# Mutating an antibody Fv against a Kordiimonas phosphatase-like protein

The target is the fused DSP-PTPase phosphatase/NAD kinase-like protein from Kordiimonas sp.

Target sequence, possibly a single domain: MKWLLVICAVLFTANASLAQQSLPPLEVPNVRQPAPNLITGGHPTRSDLEALKDTGVTTLINLQGLEESSLDEAAIADELGLRYIALPVTSRNDLTFENAEKLDAALKLAEGPTFLHCASGNRVGALMALRAFHVQKMSPSEAMKVGAEAGLTSLTSTVDELISNAREEK

Starting binder, with heavy (H:) and light (L:) chains each numbered sequentially: VH: EVQLVESGGGLVQPGGSLRLSCAASGFTFTFFYIHWVRQAPGKGLEWVGWIDPKNGDTDYADSVKGRFTISADTSKNTAYLQMNSLRAEDTAVYYCARTLRGQYDFRYWGQGTLVTVSS VL: DIQMTQSPSSLSASVGDRVTITCRASQDIKRGVAWYQQKPGKAPKLLIYSAILHNSGVPSRFSGSGSGTDFTLTISSLQPEDFATYYCQQYYTSRSTFGQGTKVEIK

The two are predicted to dock like this:
């Protein structure tokens, strides 16, 4: 009984929230922290991943394609003991509500502080907006705000059009 | 490259004992659980048990509890399955597999080693 | 322990067919399901985890769906290399259990 309670407490508290700490110096482009347990951005270096682990990150979600980066991020995750989730979004045709549902599943699988990234952070912001609209049932304006907070920049008009088209099809 | 290599399978009499090894490489051994999963000829997959090499914690399927023991030697990056009081129904290919602590989908498997329990 | 009831036990299909395999859990396991492909003489290969997420390198014709108790693996257009046995697994708890398997035979 006491042993089971210790395990449950350790599982829920082992990776304390990042919300109470400033981010370490990172070379990640477009770094944001849109939620207490979520850091978003572009492509990391190995040194960035080590720094993120040291601050309590336990999960990496990578939206880059398999050949988009020369960094073997999965191998680095194996070395660091991080959960690695590949969810490729390689073109505007991959900005879909199906992939927004997959992002939601990946974020819910992550039971601790998470780094969510692509090359520049822009696709992260785009897919976060689509998730906010489609999964979280937010209004278009609230969803676009979520996207912007997570790194949405040059894909803003693309995402706005996708959301507008989905409303018109109803 | 993550590798898991099983060894130690063979022919053994009912009531006998056998020890299997799972040599691991390409990852930090103490950050992951090592599982044993078996498959009887022509049958499905059955989870046998796991070990956390960091602290030695284990758990076992009811079908093997009390007869099988999982251990690890972190200096050799190797997990072991000690099988005692073997029965004909323990005949199977035995795989080792790796999971994260807290996420038990099996992304990496060894090639398997065959254990035959026969009179 | 949590039981996984997988169906069908076998099926025959032609190249290009849509194939659907189901698993039902004995309790709510949220998205704690993985799907595996196994060819004769080989270790299982992870296809889908967390009910809907692809493992790296898995073709897009494979998809997973479901949450709670009912889960489905779909092959949208069966290829000759997809001849294999498929297993679901619950990993909602550390005491993993598998479905009985589905053998997919190509006509």
């Amino acid at each position: 009984m006491k042993w089971l309670l210790v395990i449950c407490a350790v599982l829920f508290t082992a990776n304390a929230s990042l919300a109470q700490q400033s981010l370490p110096p990172l070379e990640v482009p477009n770094v944001r922290q849109p939620a207490p347990n979520l850091i978003t951005g572009g492509h990391p270096t190995r040194s960035d991943l080590e720094a993120l682990k040291d601050t309590g990150v336990t999960t990496l979600i990578n939206l880059q394609g398999l050949e988009e980066s020369s960094l073997d991020e999965a191998a680095i995750a194996d070395e660091l003991g991080l959960r690695y989730i590949a969810l490729p979004v390689t073109s505007r045709n991959d900005l879909t509500f199906e992939n927004a549902e997959k992002l939601d599943a990946a974020l819910k699988l992550a039971e601790g502080p998470t780094f969510l990234h692509c090359a520049s952070g822009n696709r992260v912001g785009a897919l976060m907006a689509l998730r906010a609209f489609h999964v979280q049932k937010m209004s278009p304006s609230e969803a676009m705000k979520v996207g912007a907070e997570a790194g949405l920049t040059s894909l803003t008009s693309t995402v706005d059009e996708l959301i507008s088209n989905a409303r018109e099809e109803k | 490259e993550v590798q898991l290599v099983e060894s130690g399978g063979g022919l053994v009499q009912p009531g006998g004992s056998l020890r299997l090894s799972c040599a691991a490489s390409g990852f930090t051994f103490t950050f992951f659980y090592i599982h044993w999963v078996r498959q009887a000829p022509g049958k499905g997959l059955e989870w046998v048990g796991w070990i956390d090499p960091k602290n030695g914690d284990t758990d076992y399927a009811d079908s093997v509890k009390g007869r099988f023991t999982i251990s690890a030697d972190t200096s050799k990056n190797t997990a072991y399955l000690q099988m005692n009081s073997l029965r004909a129904e323990d005949t199977a290919v035995y795989y080792c597999a790796r999971t994260l602590r807290g996420q038990y989908d099996f992304r990496y498997w060894g090639q398997g080693t065959l254990v035959t329990v026969s009179s | 322990d949590i039981q996984m009831t997988q169906s069908p036990s076998s099926l025959s299909a032609s190249v290009g067919d849509r194939v659907t395999i189901t698993c039902r859990a004995s309790q709510d396991i949220k998205r704690g399901v993985a799907w595996y492909q196994q060819k004769p003489g080989k270790a299982p290969k992870l296809l889908i985890y967390s009910a809907i997420l692809h493992n790296s390198g898995v073709p897009s014709r494979f998809s997973g769906s479901g949450s709670g108790t009912d889960f489905t693996l779909t092959i949208s257009s069966l290829q000759p290399e997809d001849f294999a046995t498929y297993y679901c697994q619950q990993y909602y708890t550390s005491r993993s259990t598998f479905g009985q398997g589905t053998k997919v035979e190509i006509k």

All structures and binding effects here are computed rather than measured, and may be mistaken.

## H:Phe31Ala and H:Phe32Glu

Do H:Phe31Ala and H:Phe32Glu, both in CDR-H1, help or hurt?

Result: They hurt predicted binding badly.

In the parent sequence, H:Phe31 rests against target Leu80 and Gly81, and H:Phe32 against target Asp78 and Gly81, where a helix runs into a loop. The mutant cannot be placed reliably. Losing both rings and bringing an acid near target Asp78 could each contribute.

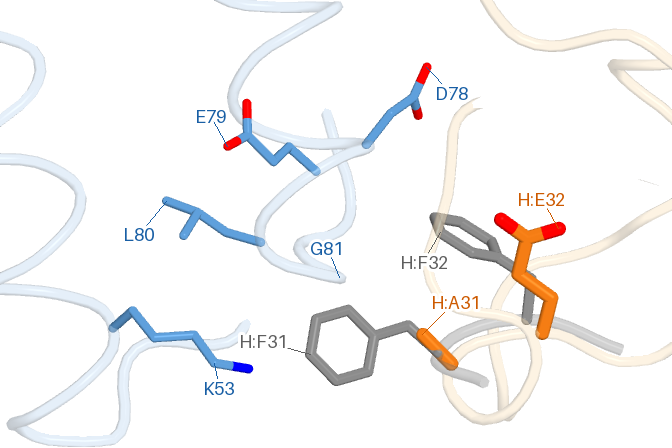
H:Phe31Ala and H:Phe32Glu near target Asp78 to Gly81, with old side chains gray, new ones orange and target residues blue. Dashes in these pictures mark polar contacts in a single prediction; some don't hold up in repeat predictions, and the text doesn't count them.

## L:Arg31Trp

Which direction does binding move with L:Arg31Trp in CDR-L1?

Result: Sharply downward, in the prediction.

L:Arg31 lies against Ala105 in a target helix, and with tryptophan no dependable binding arrangement emerges. A flexible, positive side chain may suit this spot beside target Asp104 better than a rigid, neutral ring system.

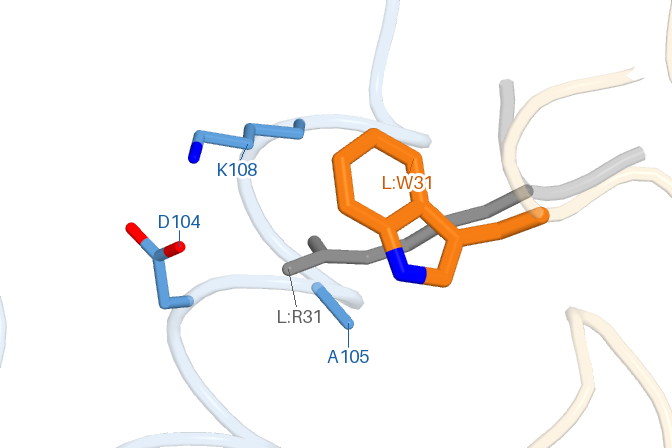
L:Arg31Trp beside target Asp104, Ala105 and Lys108.

## H:Phe27Leu and H:Leu100Ser

What is the impact of H:Phe27Leu in CDR-H1 and H:Leu100Ser in CDR-H3?

Result: Predicted binding strength decreases greatly.

H:Phe27 contacts target Asp78, while H:Leu100 leans on Arg83 in a target strand. Both replacements offer less nonpolar surface, which may loosen the fit, though the mutant's placement is uncertain and neither can be blamed alone.

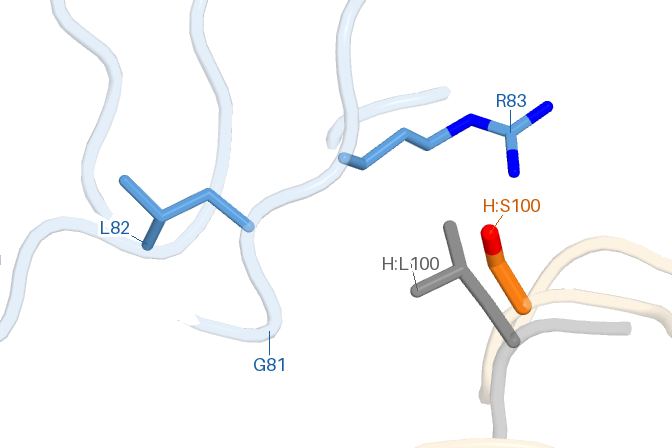
H:Leu100Ser beside target Gly81, Leu82 and Arg83.

## H:Leu100Lys

Would the binder bind better or worse after H:Leu100Lys?

Result: Worse, according to the prediction.

Lysine keeps leucine's contact with target Arg83 and adds a hydrogen bond to the backbone of target Gly81, but H:Phe32 loses touch with that glycine. The new bond may not repay the lost packing and the cost of a positive charge near arginine.

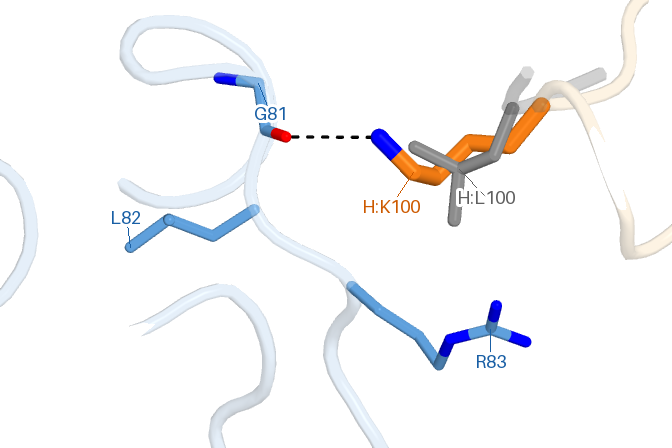
H:Leu100Lys beside target Gly81, Leu82 and Arg83.

## L:Leu53Asn and L:His54Tyr

Do L:Leu53Asn and L:His54Tyr in CDR-L2 help or hurt?

Result: They hurt, with a large predicted loss.

L:Leu53 nestles against target Lys102, Ala105 and Ala106, and L:His54 hydrogen-bonds to that lysine. The mutant has no trustworthy pose. Polar asparagine probably suits this alanine-rich helix face poorly, although the bulkier tyrosine could also interfere.

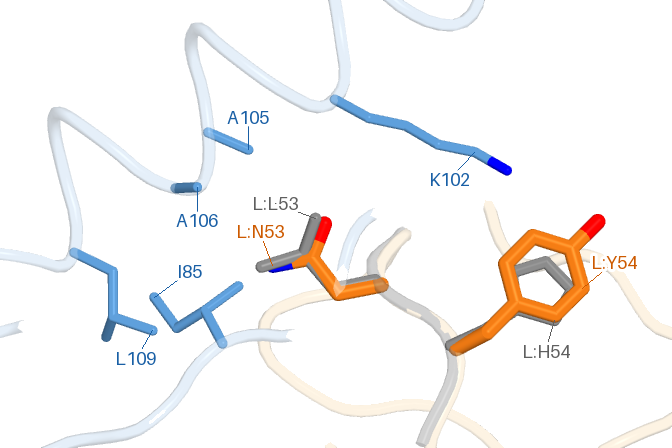
L:Leu53Asn and L:His54Tyr, overlaid on the parent pose near target Lys102, Ala105 and Ala106.

## H:Thr28Ser and H:Arg98Tyr

Which way does binding move with H:Thr28Ser in CDR-H1 and H:Arg98Tyr in CDR-H3?

Result: Far downward, as computed.

H:Thr28 hydrogen-bonds to the backbone of target Glu79, and H:Arg98 forms a salt bridge with target Asp78. The new contacts cannot be determined. Serine retains a hydroxyl while tyrosine gives up the charge, so the salt bridge is the likelier, though unproven, cause.

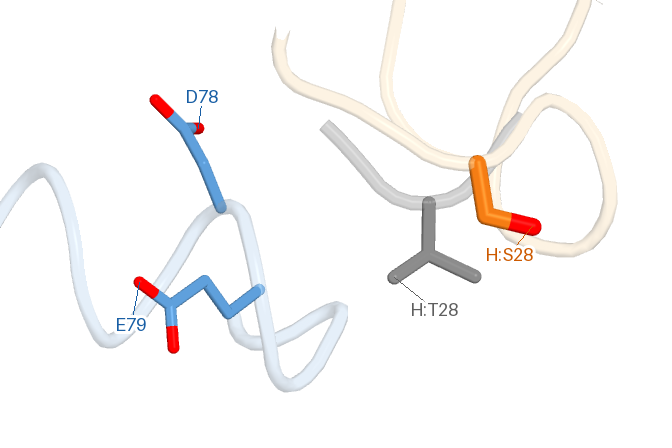
H:Thr28Ser, overlaid on the parent pose near target Asp78 and Glu79.

## H:Phe31Leu and L:Arg31Met

How do H:Phe31Leu and L:Arg31Met affect binding strength?

Result: It is predicted to decrease steeply.

H:Leu31 still reaches target Gly81 but not Leu80, and L:Met31 lacks arginine's steady contact with target Ala105. H:Thr28 also loses its hydrogen bond. H:Leu100 gains contact with target Gly81, apparently too little to compensate.

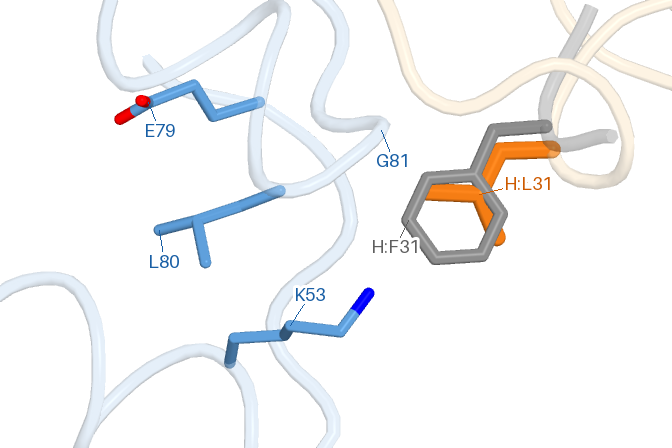
H:Phe31Leu near target Glu79, Leu80 and Gly81.

## H:Asn55Asp

Would binding be better or worse after H:Asn55Asp in CDR-H2?

Result: Better, by prediction, and the mutation joins the parent sequence.

Neither asparagine nor the similarly sized, negative aspartate holds a steady contact with the target, so direct contacts do not explain the gain.

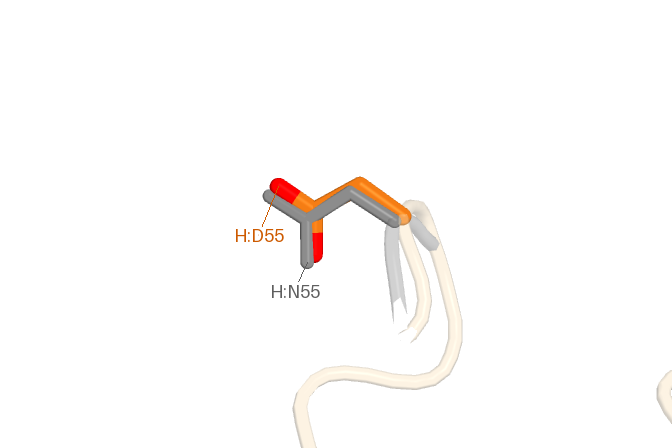
H:Asn55Asp, with no target residue close enough to draw.

## L:Arg31Leu and L:Ser56Asp

Do L:Arg31Leu in CDR-L1 and L:Ser56Asp in CDR-L2 help or hurt?

Result: They hurt modelled binding severely.

In the updated parent sequence, L:Arg31 makes a salt bridge with target Asp104 and touches target Ala105, despite the positive target Lys108 nearby. L:Ser56 only grazes target Leu66. The mutant finds no convincing pose. Leucine cannot keep the salt bridge, a plausible cost, but the added aspartate may matter too.

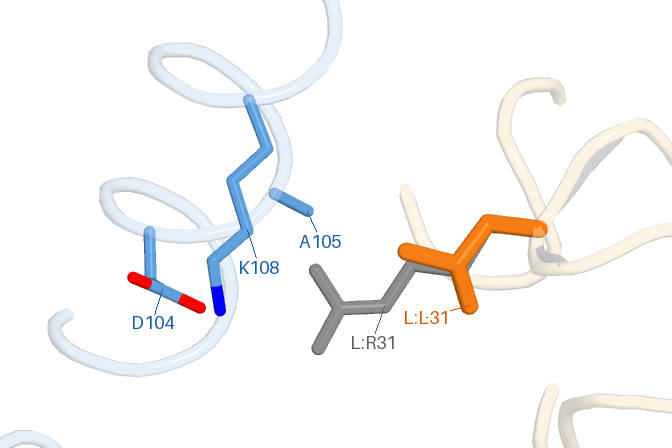
L:Arg31Leu, overlaid on the parent pose near target Asp104, Ala105 and Lys108.

## H:Arg101Tyr

Which direction does binding take with H:Arg101Tyr in CDR-H3?

Result: Downward, by a wide predicted margin.

H:Arg101 merely brushes target Arg83, yet the mutant cannot be positioned with confidence. So slight a contact does not explain the loss. The arginine might support the loop's shape or the binder's charge balance.

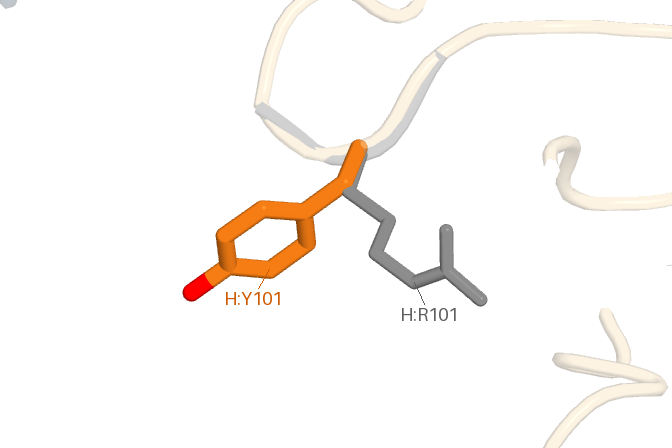
H:Arg101Tyr, overlaid on the parent pose, with no target residue close enough to draw.

## H:Leu100Trp and L:Arg31His

What do H:Leu100Trp and L:Arg31His do to binding strength?

Result: Computed binding strength falls greatly.

No reliable complex emerges. Tryptophan may be too bulky where H:Leu100 meets target Arg83, while histidine, shorter than arginine and mostly neutral, is unlikely to preserve the salt bridge to target Asp104.

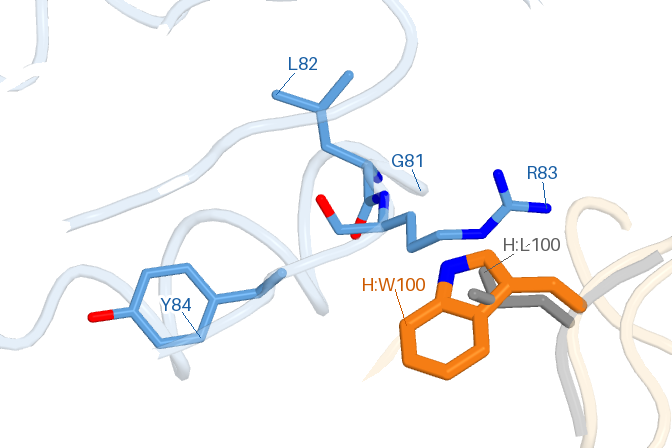
H:Leu100Trp beside target Gly81 to Tyr84.

## H:Phe32Leu and H:Tyr108Phe

Would the binder do better or worse with H:Phe32Leu in CDR-H1 and H:Tyr108Phe in CDR-H3?

Result: Much worse, the prediction suggests.

H:Leu32 gives up the ring's contact with target Asp78 and only skims target Gly81. H:Phe27 also leaves target Asp78, and H:Thr28 and H:Phe31 release target Glu79.

Meanwhile, H:Phe108 settles against target Asp78, which tyrosine hardly reaches, and H:Arg98 hydrogen-bonds to that residue's backbone. H:Leu100 meets target Gly81, and H:Asp105 forms a salt bridge with target Arg83. These CDR-H3 gains seem not to offset the CDR-H1 losses.

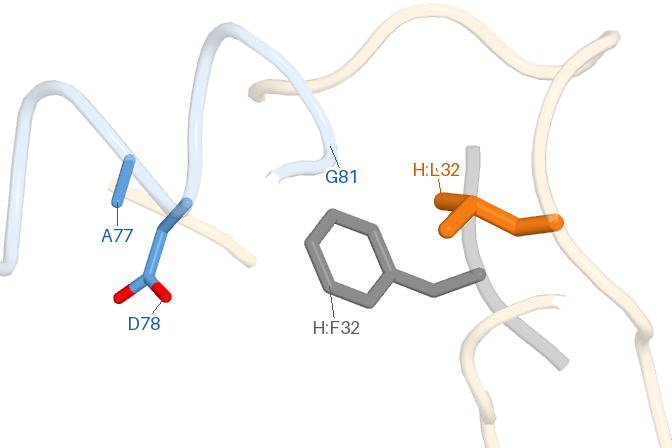
H:Phe32Leu near target Ala77, Asp78 and Gly81.

## H:Phe31Leu and L:Arg31Ser

Does pairing H:Phe31Leu with L:Arg31Ser help or hurt?

Result: It is predicted to hurt a great deal.

H:Leu31 keeps target Leu80 and Gly81 but loses Glu79. The short L:Ser31 holds neither target Asp104 nor Ala105, and the hydrogen bond from L:His54 to target Lys102 disappears. Both chains lose contacts, so either mutation could be responsible.

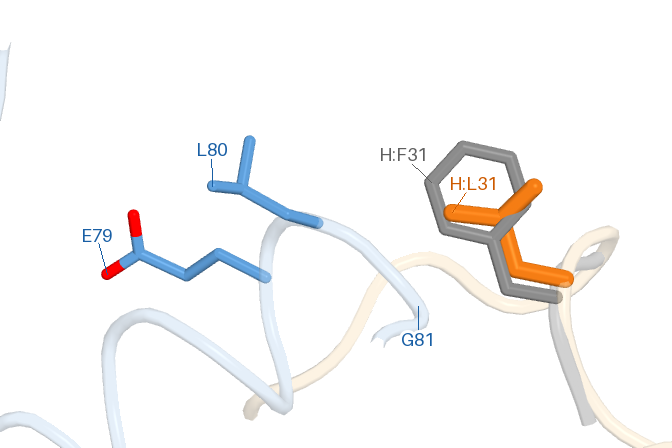
H:Phe31Leu beside target Glu79, Leu80 and Gly81.

## H:Phe106Ile and L:His54Gln

Which way does binding move with H:Phe106Ile in CDR-H3 and L:His54Gln in CDR-L2?

Result: Upward, as modelled, and both mutations enter the parent sequence.

Neither H:Phe106 nor H:Ile106 steadily contacts the target. L:Gln54 trades histidine's hydrogen bond to target Lys102 for glancing contact with that lysine and target Ala86.

Elsewhere, H:Leu100 gains target Gly81 and Leu82, and H:Asp105 forms a salt bridge with target Arg83. H:Phe27, H:Thr28 and H:Phe32 lose target Asp78, Glu79 and Gly81, respectively. A closer CDR-H3 fit may explain the gain, but neither mutation can take sole credit.

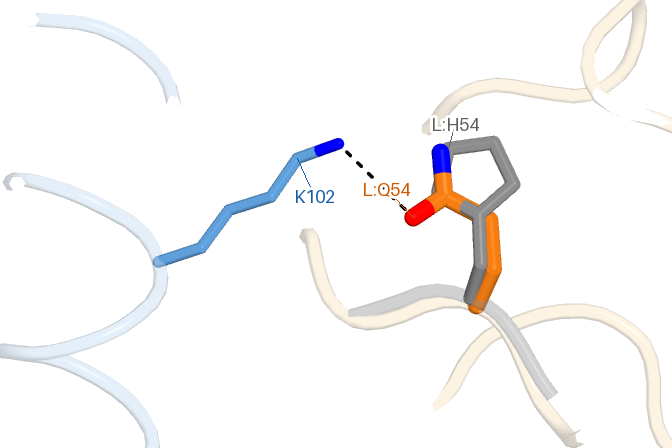
L:His54Gln beside target Lys102.

## H:Arg107Gln and L:Tyr91Phe

What is the impact of H:Arg107Gln in CDR-H3 and L:Tyr91Phe in CDR-L3?

Result: Predicted binding strength increases, and both mutations are kept.

H:Arg107 puts a positive charge near target Arg83, whereas neutral glutamine touches it lightly. L:Tyr91 scarcely reaches target Leu109, but phenylalanine, lacking the hydroxyl, sits against it. Reduced repulsion and better nonpolar packing could both contribute.

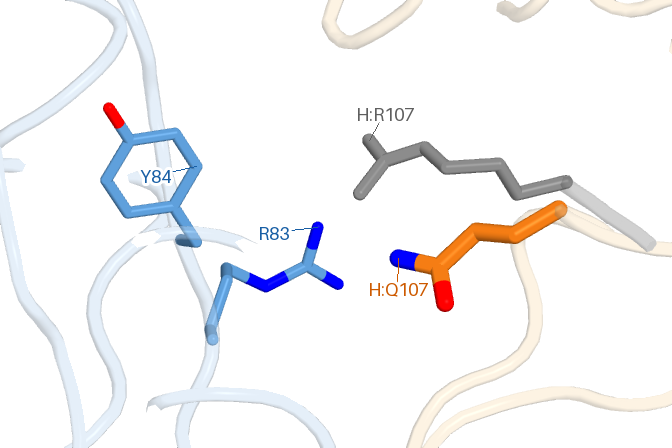
H:Arg107Gln near target Arg83 and Tyr84.

## What this target wants from a binder

The best design carries H:Asn55Asp, H:Phe106Ile, H:Arg107Gln, L:His54Gln and L:Tyr91Phe, and is predicted to bind far better than the start, with a confidently modelled interface.

Final sequence: VH: EVQLVESGGGLVQPGGSLRLSCAASGFTFTFFYIHWVRQAPGKGLEWVGWIDPKDGDTDYADSVKGRFTISADTSKNTAYLQMNSLRAEDTAVYYCARTLRGQYDIQYWGQGTLVTVSS VL: DIQMTQSPSSLSASVGDRVTITCRASQDIKRGVAWYQQKPGKAPKLLIYSAILQNSGVPSRFSGSGSGTDFTLTISSLQPEDFATYYCQQFYTSRSTFGQGTKVEIK

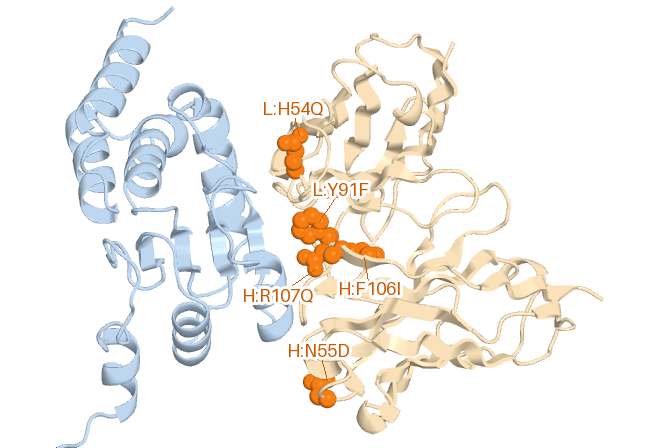
The final complex, with the target pale blue, the binder pale orange and mutated side chains as orange spheres.

Along target Asp78 to Arg83, the predictions favor aromatic rings at H:Phe31 and H:Phe32 and a medium-sized nonpolar side chain at H:Leu100. Polar partners complete this patch: H:Arg98 pairs with target Asp78, while H:Asp105 and H:Gln103 engage target Arg83.

Along the target helix from Glu101 to Leu109, they favor nonpolar packing from L:Ile52, L:Leu53, L:Phe91 and the framework's L:Tyr49, with positive L:Arg31 facing target Asp104. They also favor H:Asp55 and H:Arg101, for reasons the contacts leave open.

The predictions argue against shrinking the CDR-H1 rings, replacing L:Arg31 or H:Arg98, making the contact leucines polar, or adding positive charge beside target Arg83. Much of this rests on paired mutations, so the evidence is firmest for L:Arg31, H:Asp55, H:Leu100 and H:Arg101, whose positions are each tested alone.